The target is the Fe-S cluster assembly protein HesB from Nocardioides plantarum.

Target sequence: MLTLTENASTIVRDITAQPEHTETAGLRIAADGDPSSFTIAPVTGAEPADLVVEQAGATVFLDEGAAEVLDDKILDAAIDDQGRVEFALAHQA

Starting nanobody, numbered sequentially along the chain: QVKLQQSGGGLVQPGGSLRLSCAASESVFNVISMGWYRQAPGNQRELVATILSGGLTKYADSVKGRFTISRDNAKNTVYLQMNNLEPGDTAVYYCNLVYWEGPNVQGNYWGQGTQVTVSS

Here is the predicted structure of the unmutated complex.
């Protein structure tokens, strides 16, 4: 199962905290049939077949391809020197 | 197109205070962050402070404890309160807004710049 670093949980929780969608919003990671390339975007809710990962108040939705590929990964995140959010993946042990 | 209108700034003595304001011309939905950057002559633009859409803040080490970033969502405005100013804070200060343009794509808007001069 995908896990999040403390930094990733903090950032994902913050950037998906929308008053109008507080109970259903999250960060969606999708392979869309290409496990070498993921799309990442905030969404207002999960798609019907998404795997839901919740950790430390952060919510991540994974499509079927992403769920399989990311099962042994750790998601990290940081704010770069241009004010953008960068995501990175690492292997779990 | 969103425009960021900056105000504030000017000449101040060391130890003084200034408050910068930056207003977006319209509401931006999918905002990631708003923040302040500064550039002194001959240097690269550097982060001063940023505030994420949910309120999480980040500061450059050189300004921690002296500068405070805040946001008024109703006015689409971000503020930088600058206290105990030092000559090293002299720069042009730029407001920045980062937003989700699409999946994997983050766009930004920049303000026009405001000169802050700290001089005895």

All structures and binding changes described here are computer predictions, and none comes from a lab measurement.

The first mutant is Ser53Arg, in the nanobody's CDR2, where serine only grazes the target's Asp14 and Ile15. Predicted binding stays about the same, so the starting sequence remains the working design. Arg53 hydrogen bonds to the backbone of target Ala17 and, through its own backbone, to Asp14. Such exposed bonds may gain little over bonds to water.

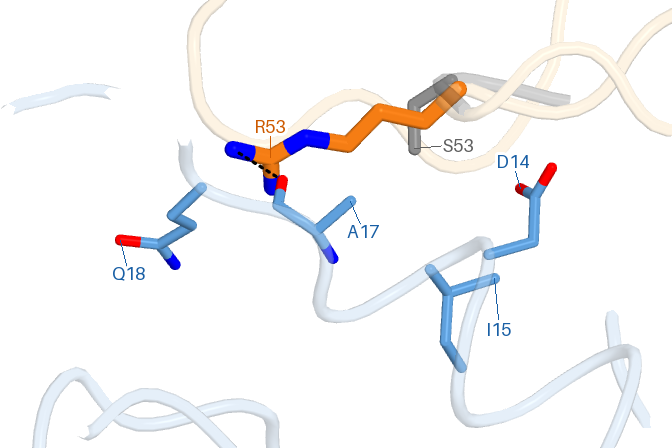
Ser53Arg near target Asp14, Ile15 and Ala17, with the old side chain in gray, the new one in orange and target residues in blue. Here and below, any dashes link polar atoms that lie close in one sampled model; a bond that most other predictions lack is treated as absent in the text.

Leu52Lys/Gly54Asn changes a leucine that rests against target Asp14 and Ile79, and a glycine whose backbone bonds to Asp14. The pair is predicted to weaken binding sharply. No reliable bound structure emerges, though a charge beside the nonpolar Ile79 and a less flexible loop are both plausible costs.

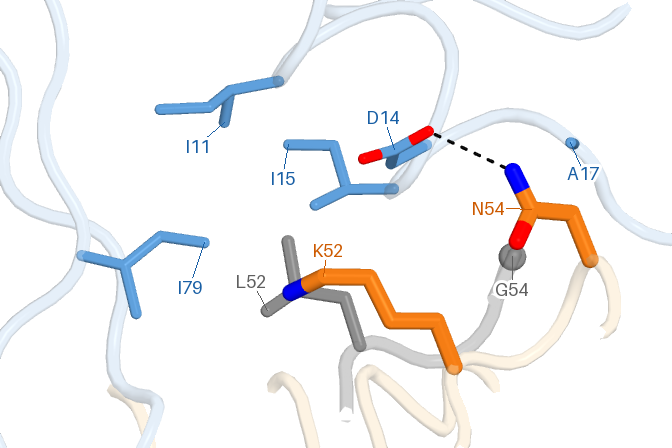
Leu52Lys/Gly54Asn beside target Asp14 and Ile79.

Leu52Ile/Asn104Thr alters the same leucine along with CDR3's Asn104, which lies against target Thr39 and hydrogen bonds to the backbone of Phe38 and Ile40. Predicted binding falls steeply, and the complex cannot be modelled with confidence. Both replacements branch close to the backbone, which may fit poorly at either site.

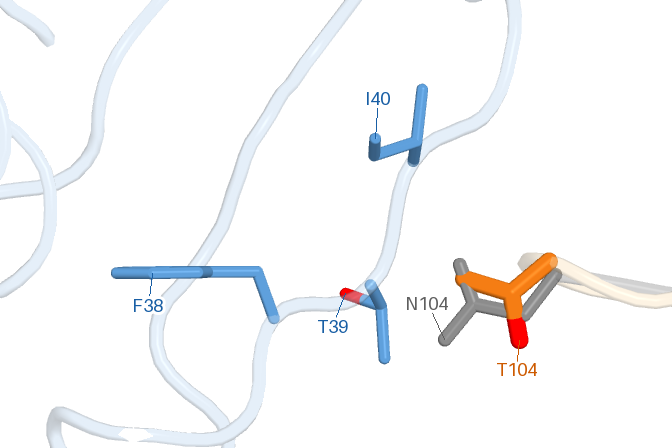
Asn104Thr beside target Phe38, Thr39 and Ile40.

Leu52Trp/Gly54Gln puts larger residues at the two CDR2 positions facing target Asp14 and Ile79. Binding is predicted to be far weaker. The placement of the nanobody is uncertain, so crowding against the target's helix is only a guess.

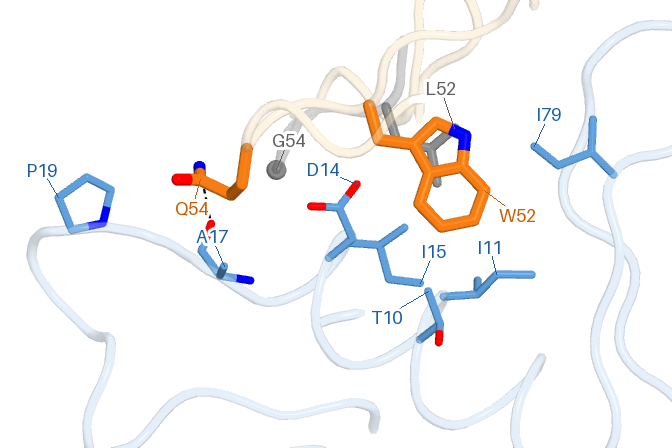
Leu52Trp/Gly54Gln with target Asp14, Ile15 and Ile79.

In Gly55Ser/Leu56Met/Asn104Ile, the first two original residues bond to target Asp14 through their backbones, with Leu56 also touching Thr10 and Asp14, while Asn104 holds the Phe38 to Ile40 stretch. The combination is predicted to weaken binding. There is no dependable structure to inspect, but isoleucine cannot make asparagine's side-chain hydrogen bonds.

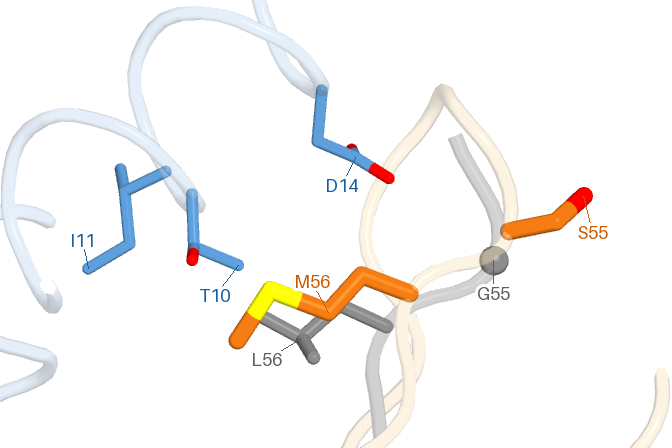
Gly55Ser and Leu56Met near target Thr10, Ile11 and Asp14.

Lys58Arg/Asn104Ser replaces a CDR2 lysine that bonds to the backbone of target Ile79 and again varies the asparagine beside Ile40. Predicted binding is essentially unchanged. Arg58 leans on Ile79, while Ser104 keeps both backbone and side-chain bonding to the Ile40 backbone. A small polar residue seems able to do the essential part of asparagine's job.

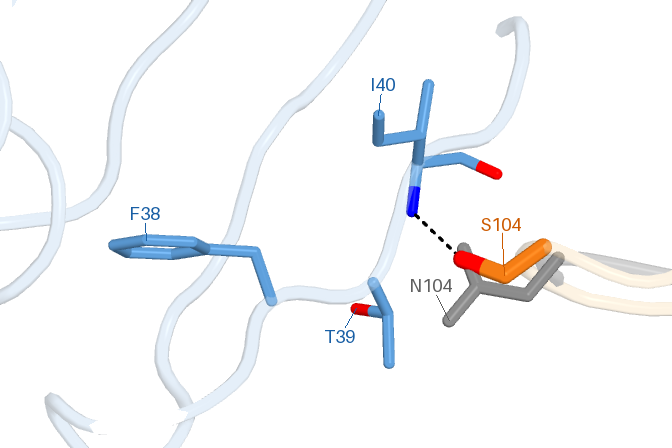
Asn104Ser alongside target Phe38, Thr39 and Ile40.

Gly55Val adds a side chain to a residue whose backbone bonds to target Asp14. It makes no real difference to predicted binding. The nanobody's Val55 and Leu56 give up their bonds to Asp14, but its Ser53 forms new ones and its Leu52 reaches target Ile11. The loop apparently trades one set of contacts for another.

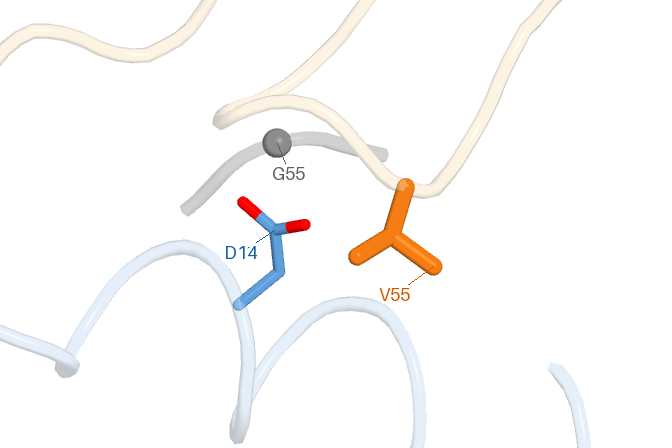
Gly55Val next to target Asp14.

Asn30Leu/Thr50Ile/Ser53Ile makes three polar residues hydrophobic. Asn30, in CDR1, has no lasting target contact, while Thr50 skims target Ile79 and Ser53 skims Asp14 and Ile15. This mutant is predicted to strengthen binding and becomes the working design. Leu30 meets target Gln18, Ile50 fits against Ile79, Asp81 and Gly83, and Ile53 covers Ile15 while its backbone bonds to Asp14. The nanobody's Lys58 also gains a salt bridge to target Asp81. Filling loose spaces with nonpolar surface probably helps, though no single mutation can be credited.

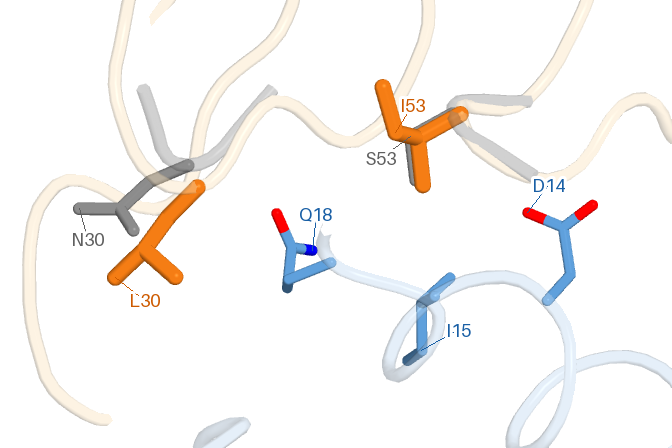
Asn30Leu and Ser53Ile with target Asp14, Ile15 and Gln18.

Ser33Gly/Leu52Ile/Leu56Ile removes a CDR1 hydroxyl that bonds to the backbone of target Gly83, and reshapes the leucines on Asp14, Ile79 and Thr10. The prediction is weaker binding. Gly33 loses its bond, and Ile52 keeps Ile79 but leaves Asp14. Ile56 touches more of the target's helix, apparently without making up for those losses.

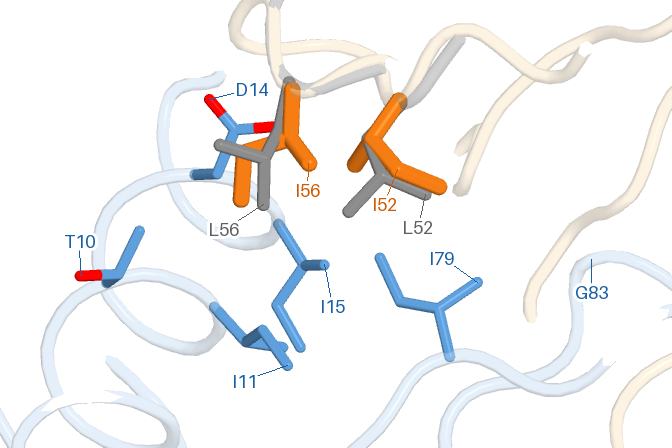
Leu52Ile and Leu56Ile among target Thr10, Ile11, Asp14 and Ile79.

Phe29Ser changes a CDR1 residue with no persistent target contact. Predicted binding strengthens, and the mutation joins the working design. Ser29 makes no steady contact either, so contacts do not explain the gain. The loop may settle differently, since the neighboring Leu30 now rests on target Pro42.

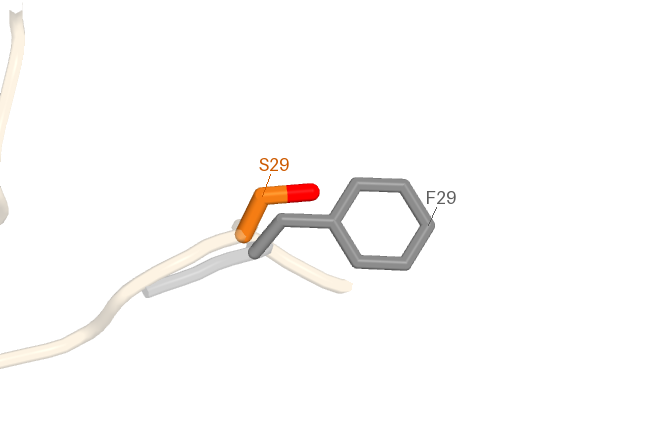
Phe29Ser, with no target residue near enough to be drawn.

Val31Asn/Leu52His changes a CDR1 valine whose backbone now bonds to target Gln18, plus the leucine on Asp14 and Ile79. A large loss of binding is predicted. Asn31 disengages, and although His52 keeps leucine's partners, the nanobody's Ile53 and Leu56 lose their backbone bonds to Asp14. The polar ring may unsettle CDR2, but the CDR1 change could matter as much.

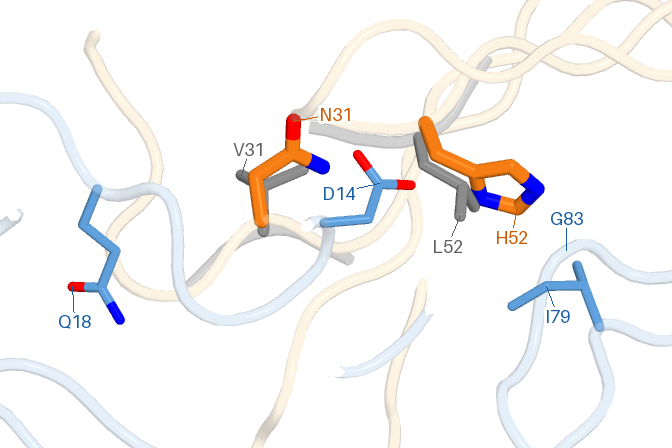
Val31Asn/Leu52His with target Asp14, Gln18 and Ile79.

Leu30Asn/Ile53Ser/Gly54Pro reverts the residues lying on target Pro42 and Ile15, and replaces a glycine bonded to Asp14. Together they are predicted to weaken binding. Asn30 stays on Pro42 and adds bonds to target Glu20 and His21, but Ser53 leaves Ile15, and positions 53 to 55 all lose their backbone bonds to Asp14. Proline has no backbone NH to donate, which likely contributes.

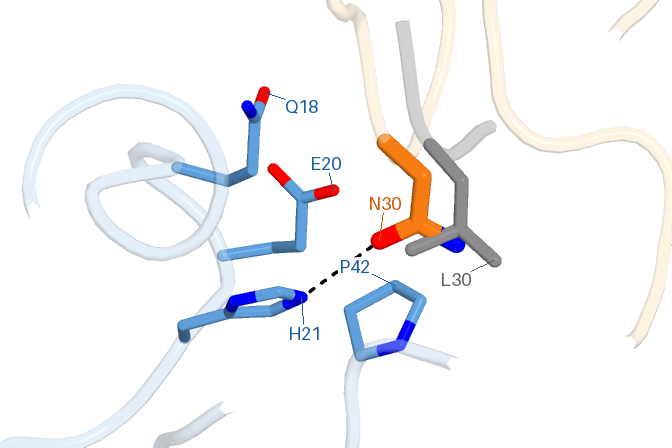
Leu30Asn near target Glu20, His21 and Pro42.

Asn104Ile, on its own, tests the residue bonded to the backbone of target Phe38 and Ile40. Modelled binding weakens. Ile104 still touches target Thr39, but the hydrogen bonds vanish, including the one between the two backbones. This strand edge seems to need a polar partner more than nonpolar cover.

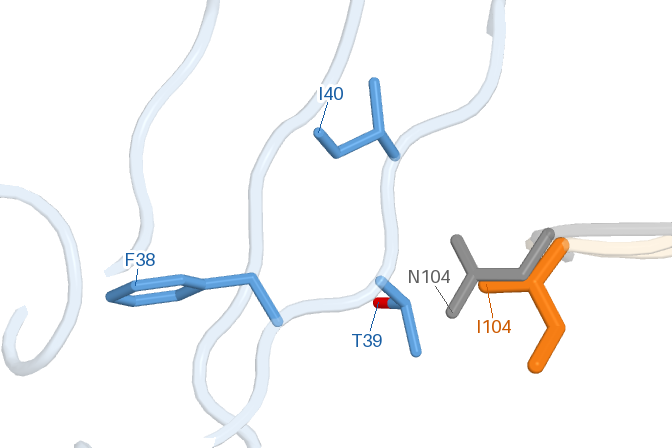
Asn104Ile against target Phe38, Thr39 and Ile40.

Ile50Val/Leu52Tyr shrinks the residue on target Ile79 and Gly83 and enlarges the one on Asp14 and Ile79. Predicted binding drops. Val50 loses contact and Tyr52 retains only Ile79, while the nanobody's Ser33, Tyr37 and Lys58 lose bonds to the target backbone at Gly83, Asp81 and Ile79. Redistributing the bulk may shift the whole face out of position.

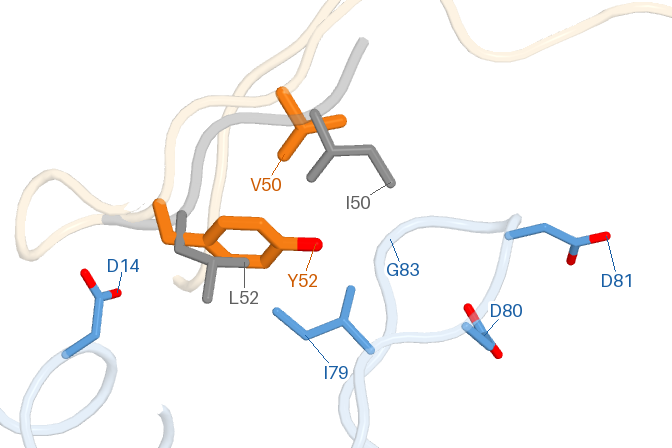
Ile50Val/Leu52Tyr by target Asp14, Ile79 and Gly83.

Leu30Phe/Gly54Asn enlarges the residue on target Pro42 and revisits the glycine at Asp14. It is predicted to weaken binding greatly. Phe30 reaches target Ile15, Thr16, His21, Pro42 and Val43, and Asn54 bonds to Asp14, yet the nanobody's framework Tyr37 lets go of target Gln82 and its Ile50 leaves Gly83. New contacts on one side may come at the cost of the fit on the other.

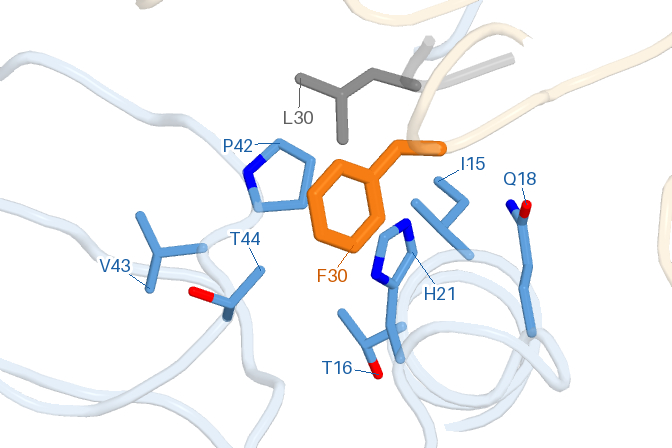
Leu30Phe among target Ile15, Thr16, His21, Pro42 and Val43.

Leu56Tyr swaps the side chain lying on target Thr10. Predicted binding holds about level, and leucine stays. Tyr56 keeps Thr10 and the backbone bond to Asp14 and extends to Ile79, but the salt bridge from the nanobody's Lys58 to target Asp81 disappears. There appears to be room for a ring, with no net benefit.

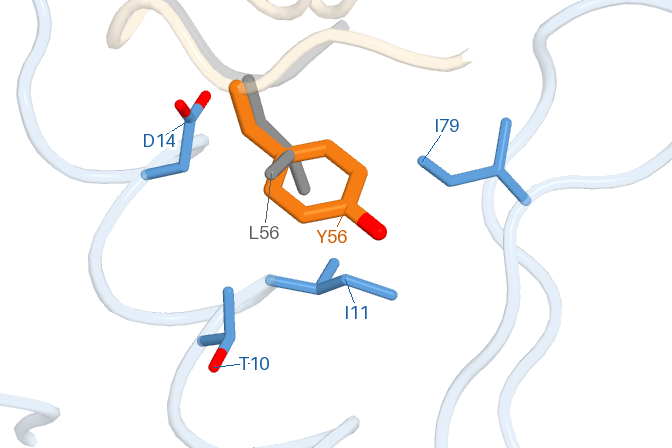
Leu56Tyr near target Thr10, Asp14 and Ile79.

Ser33Asn/Asn104Tyr changes two residues that bond to the target's backbone, at Gly83 and at Phe38 and Ile40 respectively. Much weaker binding is predicted. Asn33 preserves its bond, whereas Tyr104 lies along target Phe38 to Ile40 without any. That echoes Asn104Ile, although the larger residue at position 33 may share the blame.

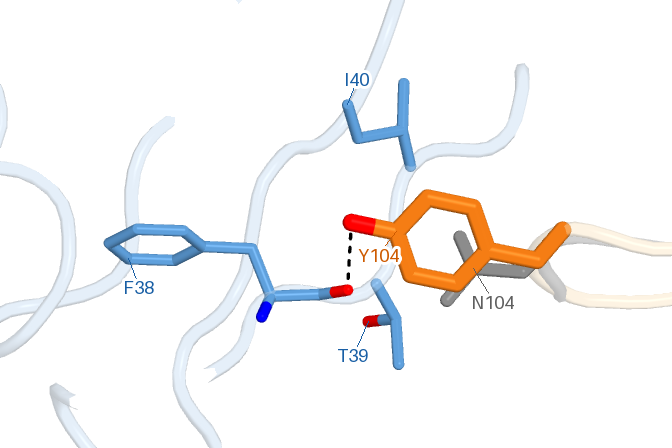
Asn104Tyr along target Phe38, Thr39 and Ile40.

Lys58Ile/Asn108Val removes the lysine that bonds to target Ile79 and pairs with Asp81, along with a CDR3 asparagine that just brushes Arg84. The pair is predicted to strengthen binding and is carried forward. Ile58 sits against Ile79, while Val108 remains peripheral. The nanobody's Ile32 and Trp100 gain contact with target Val85, and its Asn96 bonds to the Gln82 backbone. Nonpolar packing may be worth more here than the salt bridge, though the two mutations are not tested separately.

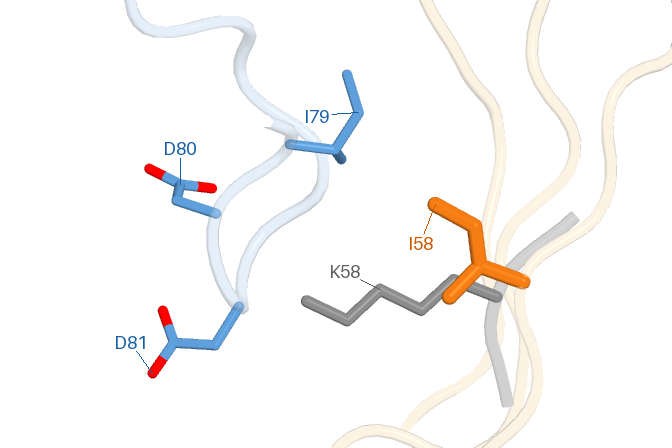
Lys58Ile beside target Ile79, Asp80 and Asp81.

Leu30Ile/Gly55Ser varies the leucine on target Pro42 and a glycine bonded to Asp14. Binding is predicted to weaken. Both interactions survive, while the nanobody's Ile32 slips off target Val85 and its Trp100 gains Ala41. These small shifts offer no clear explanation.

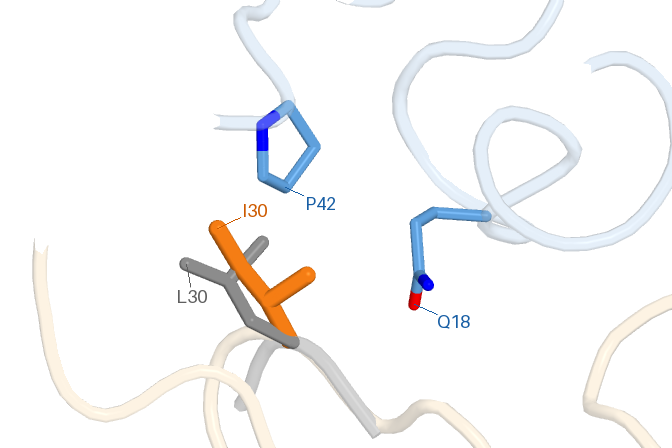
Leu30Ile near target Gln18 and Pro42.

The best design overall carries Phe29Ser/Asn30Leu/Thr50Ile/Ser53Ile/Lys58Ile/Asn108Val. It has a confidently modelled interface and is predicted to bind far more strongly than the starting nanobody.

Final sequence: QVKLQQSGGGLVQPGGSLRLSCAASESVSLVISMGWYRQAPGNQRELVAIILIGGLTIYADSVKGRFTISRDNAKNTVYLQMNNLEPGDTAVYYCNLVYWEGPNVQGVYWGQGTQVTVSS

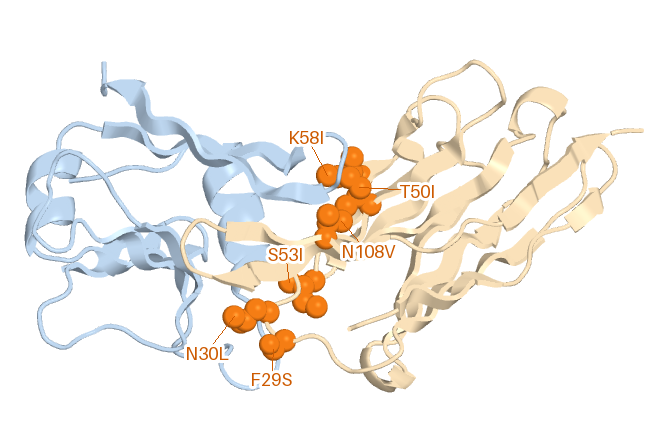
The final complex, with the target in pale blue, the nanobody in pale orange and side chains that differ from the start as orange spheres.

For this target, the predictions favor a binder whose CDR2 backbone, from positions 53 to 56, wraps around target Asp14, with medium-sized aliphatic side chains nearby: Leu52 and Ile58 on target Ile79, and Ile53 on Ile15. Leu30 covers target Pro42, and Trp100, never varied, lies against target Leu27, Ile40, Pro42 and Val85. Ser29 helps for reasons the contacts leave open, while Ile50 and Val108 arrive in favorable combinations but end with no firm contact.

The target's exposed backbone favors polar partners: Ser33 and Tyr37 at target Gly83 and Gln82, Gln106 at target Val85, and asparagine, or perhaps serine, at binder position 104 facing Phe38 and Ile40. The predictions argue against a bulky or hydrophobic residue at 104. They also favor keeping Leu52 and Gly54, since every mutant that replaces either fares worse, although always alongside other mutations. Enlarging a side chain just to touch more of the target is not favored, especially when it displaces the existing hydrogen bonds.